Researcher: How does a small helical binder grip a site that mixes greasy leucines and aromatic rings with charged side chains and an acidic loop? The target is a HEAT repeat domain-containing protein from Hyphomicrobiales.

Target sequence: METLVDLSEVLRNLALTAAAAVGAYLAWKKLGPETTQAGTAVAQAGLARRAHVTELFNRAAGQLADDKLEVRLAAIYVLREIGRDFPDLANPVFELLQNHLEARHAAGYGDEEPPVDVRAILDALLLKTGAG

Starting binder: NELLEAVKQLKEQIKEAIKNDKMDIKMAEFFVLAFYHAYKVYKWDFRELVKNGKISEEDEKEIKKLLKEIRELIKEFDKKVKKRKKEAQ

Computed backbone of the complex, before any changes:
Amino acid sequence: METLVDLSEVLRNLALTAAAAVGAYLAWKKLGPETTQAGTAVAQAGLARRAHVTELFNRAAGQLADDKLEVRLAAIYVLREIGRDFPDLANPVFELLQNHLEARHAAGYGDEEPPVDVRAILDALLLKTGAG
Amino acid sequence: NELLEAVKQLKEQIKEAIKNDKMDIKMAEFFVLAFYHAYKVYKWDFRELVKNGKISEEDEKEIKKLLKEIRELIKEFDKKVKKRKKEAQ
Repeated sequence: METLVDLSEVLRNLALTAAAAVGAYLAWKKLGPETTQAGTAVAQAGLARRAHVTELFNRAAGQLADDKLEVRLAAIYVLREIGRDFPDLANPVFELLQNHLEARHAAGYGDEEPPVDVRAILDALLLKTGAG
Repeated sequence: NELLEAVKQLKEQIKEAIKNDKMDIKMAEFFVLAFYHAYKVYKWDFRELVKNGKISEEDEKEIKKLLKEIRELIKEFDKKVKKRKKEAQ
């Protein structure tokens, strides 16, 4: 019962993250082409988009510390997307993932199956160099 | 074989990191750690493929060779990074 509730919470957070990103983009696009007020409207849309992305980043950063693996995995994937889509956040995203991997290394897993969040971090960090 | 390509890519990434004398020392220390864990992930996946009989003899031989080469490259990179850190102190 707890696992099903936790998984539903993870999926809801992913959906909210995606919806927030789409909403910010559409608001920005809607305001783009109009004349003198368009210049102010574009600046305001850019600030709103930045505020939404910052909220997503802060939420995902907090979720990296969650006790539940599913929540940590969702956070890693959201952070990867933020770093890819918003280059000025790529360094902060990299630092968060770096710190998490260092914590998992300190905890260790010996010769056992590597934890899934370690795999996700490695995919996020190494795939950034190979992604087209 | 997807694992074979992943292992080849890791090898090339480590070789490029070794060549990069301009990489920030803190970043280089992190990449030692990241490469080590990537190696452990691919080594585990390799053992599982062999155990389950889901790998050709040709690919098994190549991946085994590549994993040994990667282990040595990580040691080489780690040694280089530690030397750079000591000289910067």

Modeller: Mostly through its second helix, which lies across the target's helices and neighbouring loop. All structures and binding effects here are computed; none is measured. Each design is compared with the baseline, the best so far. Edited residues are the binder's, and the partners they touch are the target's.

Researcher: Consider glutamine 13 to methionine with tyrosine 42 to valine. Gln13 grazes target Leu126; Tyr42 has no stable partner. Does this raise, lower or preserve binding?

Modeller: It is predicted to lower it. Met13 rests against Leu126, Val42 finds no partner, and binder His37 gains Val118. The extra contacts don't explain the loss, and either edit could be responsible.

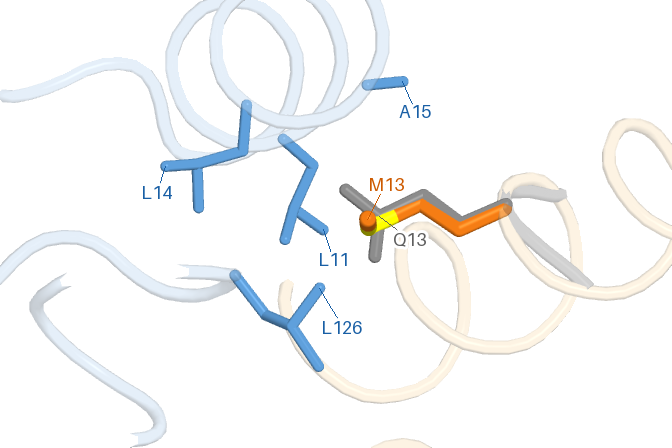
Glutamine 13 to methionine near target Leu11, Leu14, Ala15 and Leu126, with the old side chain gray, the new one orange and target residues blue. Dashes in these pictures mark polar contacts in a single prediction; the description keeps to bonds found in a majority of the models.

Researcher: Binder Lys40 lies against Tyr109 and hydrogen-bonds to the Gly110 backbone. Statement: lysine 40 to arginine would impair recognition. True?

Modeller: True, the prediction is poorer. Arg40 keeps both interactions, and binder Tyr42 gains Leu127, so no lost contact explains it. Perhaps the broader guanidinium group suits this loop less well.

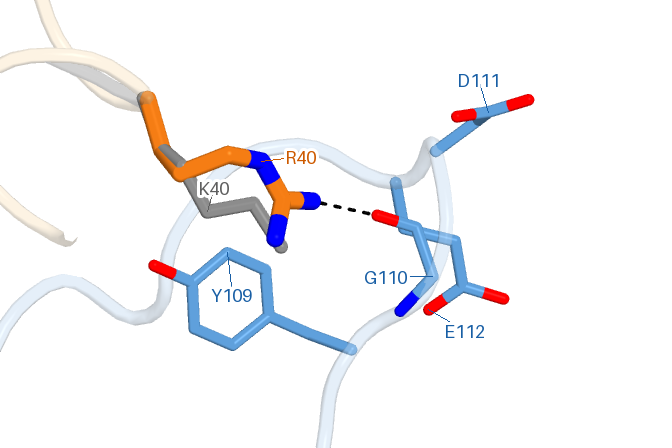
Lysine 40 to arginine beside target Tyr109, Gly110, Asp111 and Glu112.

Researcher: Evaluate glutamine 13 to isoleucine with phenylalanine 35 to leucine. Phe35 contacts Leu126, which Gln13 only brushes. Better binder, worse or equivalent?

Modeller: About equivalent in the model, so the baseline stays. Neither new residue holds a contact, the pose moves, and binder Ala38 leaves Leu122. Those contacts seem dispensable in this combination.

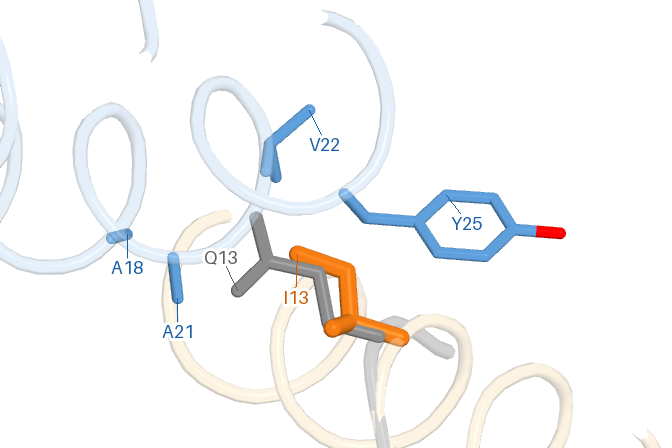
Glutamine 13 to isoleucine, with target Ala18, Ala21, Val22 and Tyr25.

Researcher: Consider phenylalanine 30 to leucine with leucine 33 to phenylalanine. Phe30 touches Phe94, Gln98, Leu101 and Leu125; Leu33 touches Leu101, Glu102 and His105. What happens to binding?

Modeller: Predicted binding falls. Phe33 keeps the same partners, but Leu30 trades both target leucines for Glu95. Binder Tyr36 loses His105, and Lys40 its hydrogen bond. Moving the ring along the helix may leave the hydrophobic patch poorly covered.

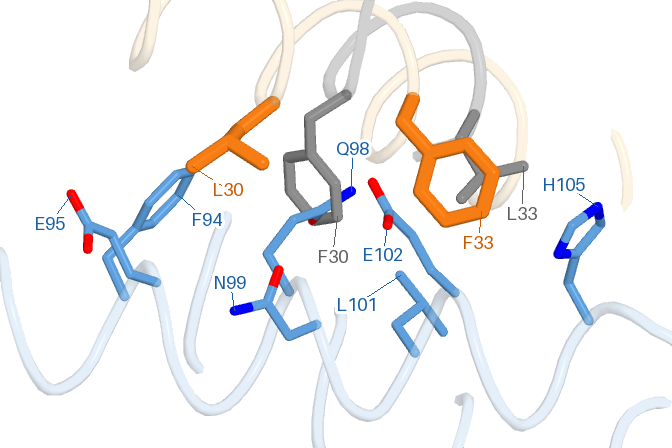
Phenylalanine 30 to leucine and leucine 33 to phenylalanine, with target Phe94, Gln98, Leu101, Glu102 and His105.

Researcher: Take leucine 33 to isoleucine alone, at that spot against Leu101, Glu102 and His105. Would it be true to say recognition suffers?

Modeller: Not true; recognition is predicted to improve, and this becomes the baseline. Ile33 touches only His105, while binder Phe30 gains Glu102. Branching nearer the backbone may give the neighbouring ring room to settle.

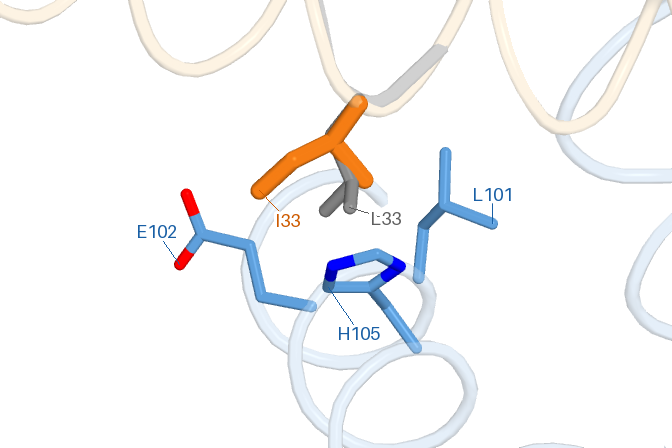
Leucine 33 to isoleucine beside target Leu101, Glu102 and His105.

Researcher: Evaluate asparagine 52 to arginine, where Asn52 has no lasting target contact. Better, worse or equivalent?

Modeller: A worse binder, by prediction. Arg52 finds no partner either, yet the pose changes. The contacts offer no explanation.

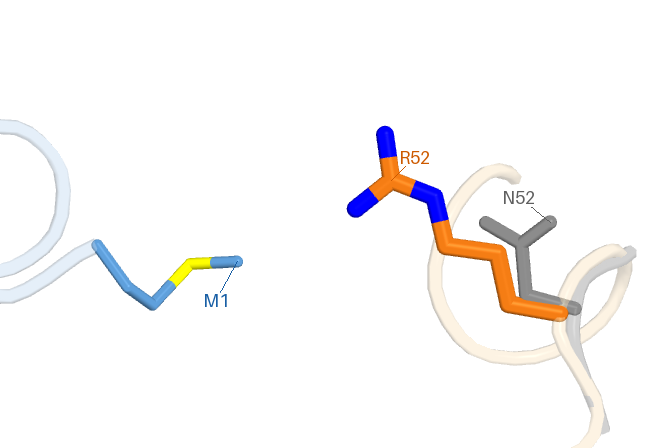
Asparagine 52 to arginine, with target Met1.

Researcher: Consider valine 41 to alanine with asparagine 52 to histidine. Val41 sits against Pro114 and Arg119, while Asn52 is free. Does binding rise, fall or hold?

Modeller: It is expected to fall. Ala41 scarcely reaches those partners, His52 has none, and the binder moves, bringing Ile33 onto Leu101. Losing valine's methyl groups plausibly leaves a gap, though His52 may contribute.

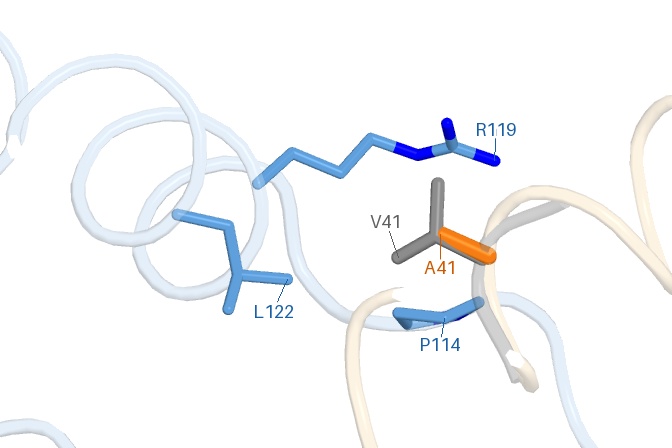
Valine 41 to alanine near target Pro114, Arg119 and Leu122.

Researcher: Phe30 now spans Phe94, Gln98, Leu101, Glu102 and Leu125; binder Glu2 has no partner. Statement: glutamate 2 to aspartate with phenylalanine 30 to tyrosine would impair recognition. True?

Modeller: True, as modelled. Tyr30 keeps only Gln98 and hydrogen-bonds to Asn99, while binder Phe31 picks up Phe94 and Ile33 reaches Leu101. The hydroxyl may draw the ring off the greasy patch. Asp2 makes no contact, but its effect isn't separated.

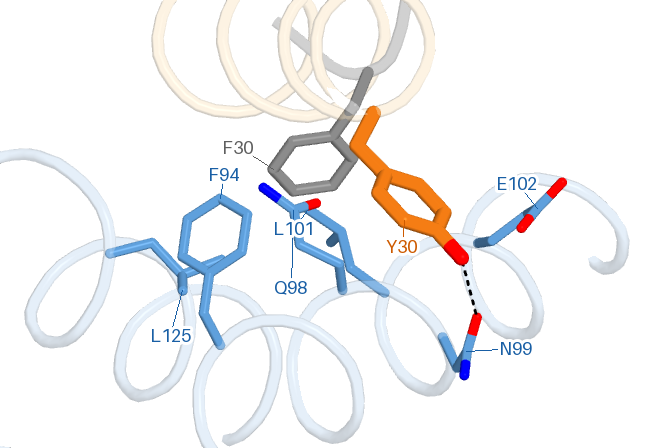
Phenylalanine 30 to tyrosine among target Phe94, Gln98, Asn99, Leu101 and Leu125.

Researcher: Evaluate isoleucine 33 to tyrosine, replacing a residue that touches just His105. Better, worse or equivalent?

Modeller: Far worse in the prediction. Tyr33 adds Leu101 and Glu102, and binder Trp44 gains Asp111, but Phe30 loses Glu102. A large ring here probably crowds its neighbour.

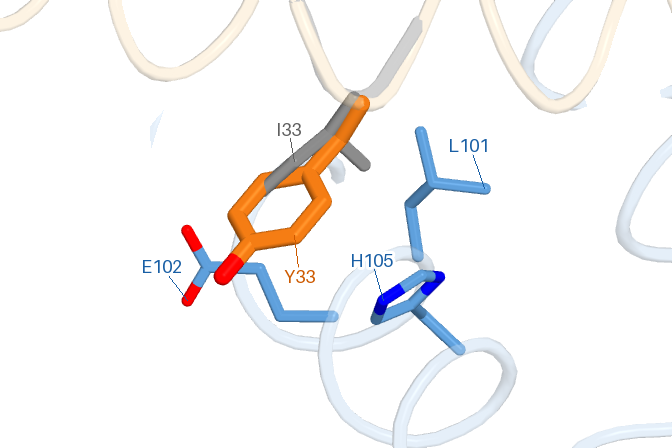
Isoleucine 33 to tyrosine beside target Leu101, Glu102 and His105.

Researcher: Consider aspartate 45 to asparagine. Asp45 forms a salt bridge with target Arg119. Is binding raised, lowered or preserved?

Modeller: Sharply lowered, the model predicts. Asn45 only skims Arg119 and the binder repositions: Ile33 gains Leu101 and Glu102, His37 gains Val118, and Phe30 loses Glu102. Asparagine has nearly the same shape, so the missing charge is the likely cause.

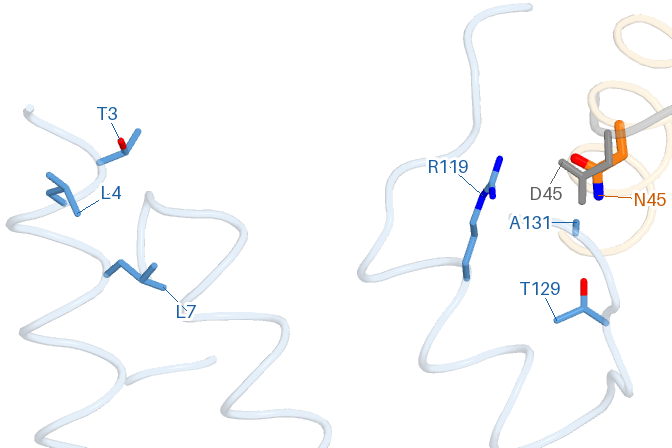
Aspartate 45 to asparagine, with target Arg119, Thr129 and Ala131.

Researcher: At the same salt bridge, suppose I claim that aspartate 45 to alanine impairs recognition. True?

Modeller: True, and the predicted loss is large. No reliable binding arrangement emerges. Alanine cannot pair with Arg119 either, which supports a need for the carboxylate.

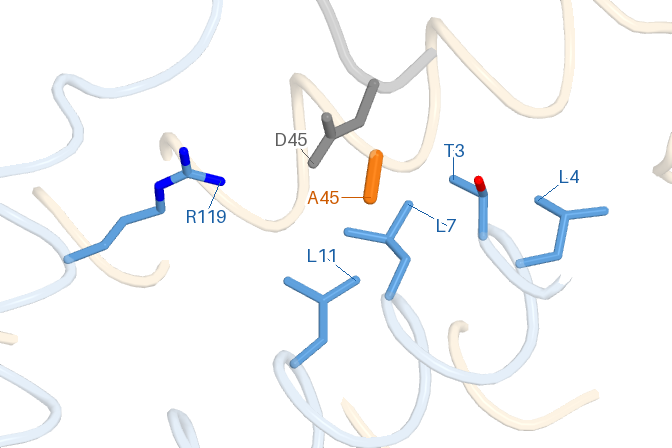
Aspartate 45 to alanine, with target Leu4, Leu7 and Arg119.

Researcher: Evaluate alanine 38 to phenylalanine with lysine 40 to glutamate. Ala38 meets Leu122 in the starting model; Lys40 engages Tyr109 and Gly110. How does it compare?

Modeller: It is computed to be much worse, with no trustworthy pose. Phe38 may be too bulky, and Glu40 brings negative charge toward an acidic loop. Either could suffice.

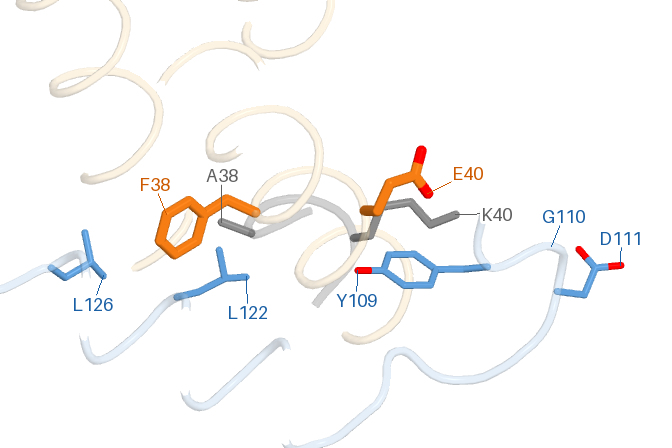
Lysine 40 to glutamate and alanine 38 to phenylalanine, with target Tyr109, Gly110, Asp111, Leu122 and Leu126.

Researcher: Consider phenylalanine 30 to leucine by itself, in the patch around Phe94, Leu101 and Leu125. Does binding rise, fall or hold?

Modeller: Predicted binding falls steeply. Leu30 retains only Gln98 and Glu102, and binder Phe31 takes over Phe94. Being hydrophobic is apparently not enough; the ring's reach and flat face seem to matter.

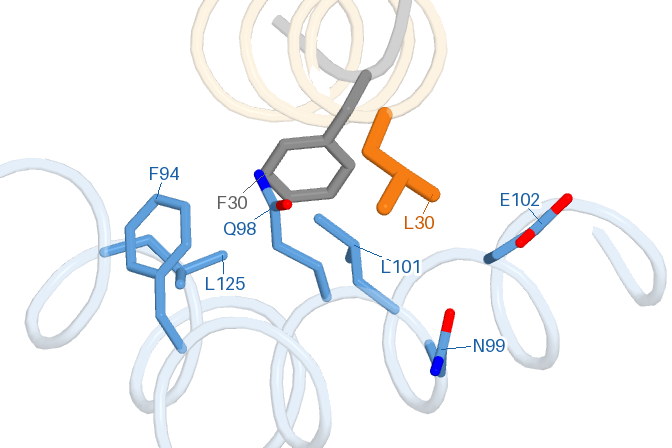
Phenylalanine 30 to leucine among target Phe94, Gln98, Leu101, Glu102 and Leu125.

Researcher: In this baseline Gln13 hydrogen-bonds to the Leu126 backbone, and Phe30 covers that same patch. Statement: glutamine 13 to aspartate with phenylalanine 30 to asparagine would impair recognition. True?

Modeller: True, severely so in the prediction, and the model cannot place the binder with confidence. Small, polar Asn30 would poorly cover the patch, though Asp13 may share the blame.

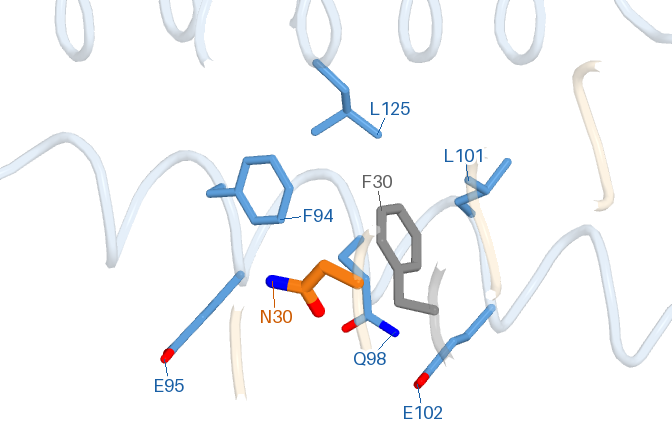
Phenylalanine 30 to asparagine, with target Phe94, Gln98, Leu101 and Leu125.

Researcher: Evaluate isoleucine 33 to leucine with tryptophan 44 to tyrosine. Ile33 touches His105; Trp44 lies along Glu112, Glu113 and Pro114. Better, worse or equivalent?

Modeller: Much worse, as predicted here. Tyr44 keeps those partners and Leu33 regains Leu101 and Glu102, but the pose moves, Gln13 loses its hydrogen bond and Phe30 loses Glu102. Undoing the earlier gain probably costs something, and the smaller ring may cover the loop less well.

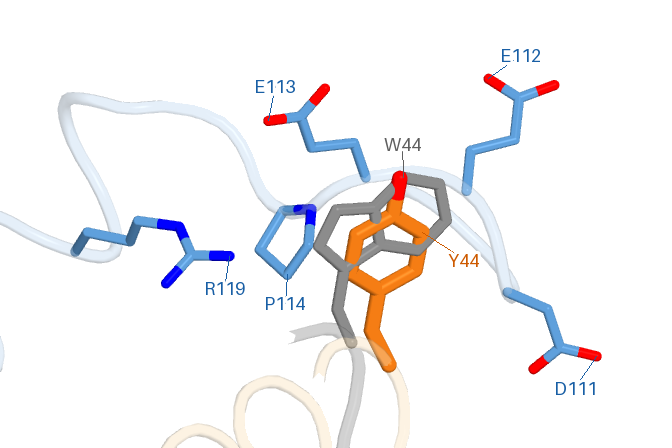
Tryptophan 44 to tyrosine beside target Glu112, Glu113 and Pro114.

Researcher: Consider lysine 40 to glutamate with leucine 49 to tyrosine. Lys40 holds Tyr109 and Gly110; Leu49 has no regular partner. Which way does binding go?

Modeller: Far down in the model, with no dependable pose. Both designs carrying Glu40 behave this way, suggesting repulsion from the acidic loop, although neither isolates that edit.

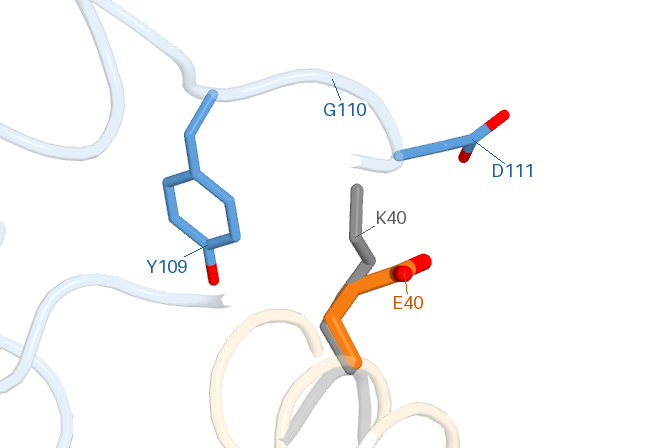
Lysine 40 to glutamate near target Tyr109, Gly110 and Asp111.

Researcher: At that same loop contact, is it true that lysine 40 to methionine would impair recognition?

Modeller: True, with a large predicted loss. Met40 makes only glancing contact with Tyr109, Gly110 and Pro114, and cannot donate the hydrogen bond. Given the arginine result too, the loop seems to favor lysine's slim chain and charged tip together.

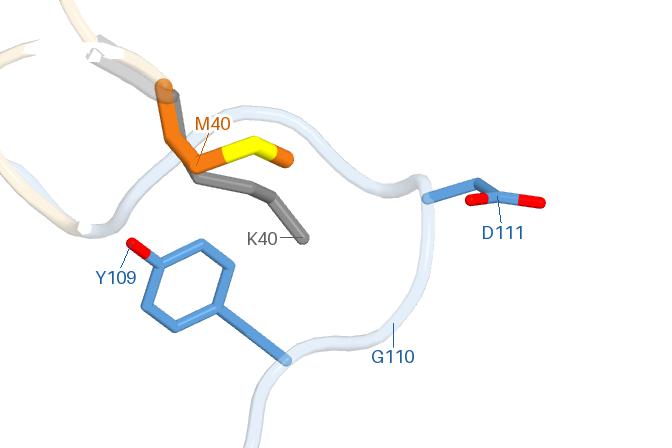
Lysine 40 to methionine near target Tyr109, Gly110 and Asp111.

Researcher: Evaluate phenylalanine 31 to lysine with alanine 34 to leucine. Both old residues touch Leu126. Better, worse or equivalent?

Modeller: A better binder by prediction, and the new baseline. Lys31 has no stable partner, while Leu34 nestles against Leu122, Leu125 and Leu126. Binder Gln13 moves its backbone hydrogen bond from Leu126 to Leu127, also resting against it, and Ile33 gains Leu101. Filling the leucine cluster is a plausible reason, but the credit belongs to the pair.

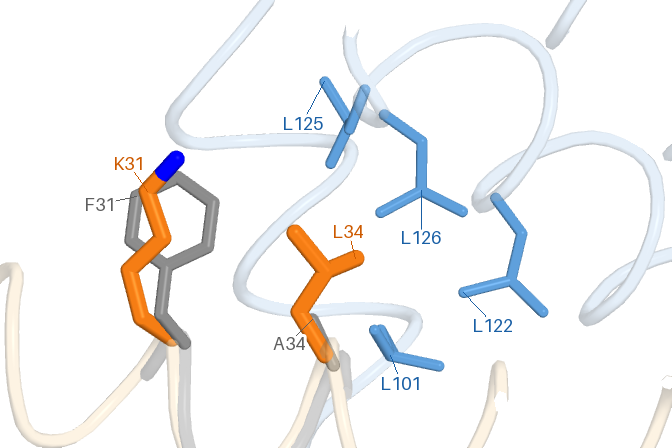
Alanine 34 to leucine and phenylalanine 31 to lysine, with target Leu101, Leu122, Leu125 and Leu126.

Researcher: Consider histidine 37 to tryptophan. His37 touches Leu101, His105, Tyr109 and Leu122, hydrogen-bonding to His105 and Tyr109. Does this raise, lower or preserve binding?

Modeller: It is predicted to lower it greatly. Trp37 adds Arg104 and Val118, and binder Trp44 gains Asp111, but histidine's hydrogen bonds vanish and Gln13 loses Leu127. Extra surface apparently cannot replace a compact ring's well-placed polar atoms.

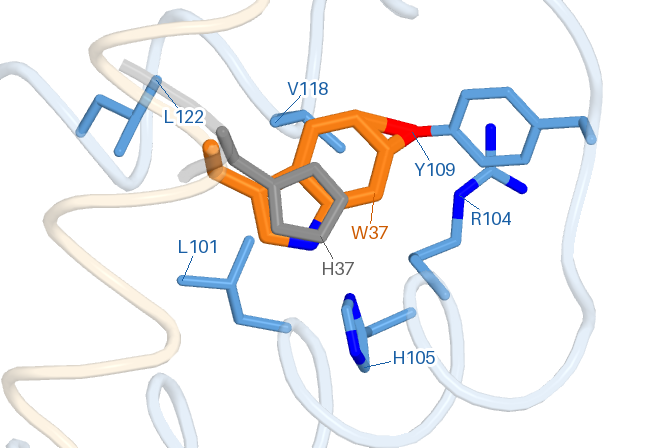
Histidine 37 to tryptophan among target Leu101, Arg104, His105, Tyr109, Val118 and Leu122.

Researcher: Which design is best overall?

Modeller: The one carrying leucine 33 to isoleucine, phenylalanine 31 to lysine and alanine 34 to leucine. It is predicted to bind far better than the start, with a confidently modelled interface.

Final binder: NELLEAVKQLKEQIKEAIKNDKMDIKMAEFKVILFYHAYKVYKWDFRELVKNGKISEEDEKEIKKLLKEIRELIKEFDKKVKKRKKEAQ

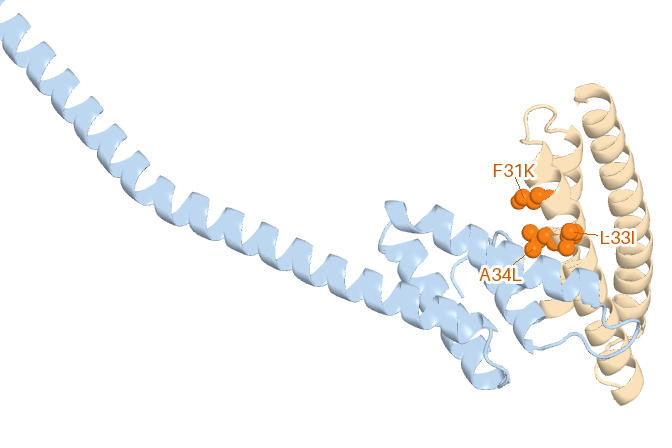
The whole final complex, with the target pale blue, the binder pale orange and side chains that differ from the start as orange spheres.

Researcher: What does this target want from a binder?

Modeller: The predictions favor a helix with a hydrophobic stretch followed by specific polar contacts. Binder Phe30 supplies a nonpolar ring across target Phe94, Leu101 and Leu125, with compact Ile33 beside it. Leu34, introduced with Lys31, fills the cluster of Leu122, Leu125 and Leu126.

Further along, they favor His37 for hydrogen bonds to target His105 and Tyr109, Lys40 for the Gly110 backbone, and negatively charged Asp45 for Arg119. Val41 and Trp44 cover the region around target Pro114, though both are changed only in paired edits.

They disfavor smaller or more polar residues at binder position 30, bulky rings at 33 and 37, replacing lysine at 40, and neutralizing 45. Added contacts are a poor guide when they come at the expense of these interactions.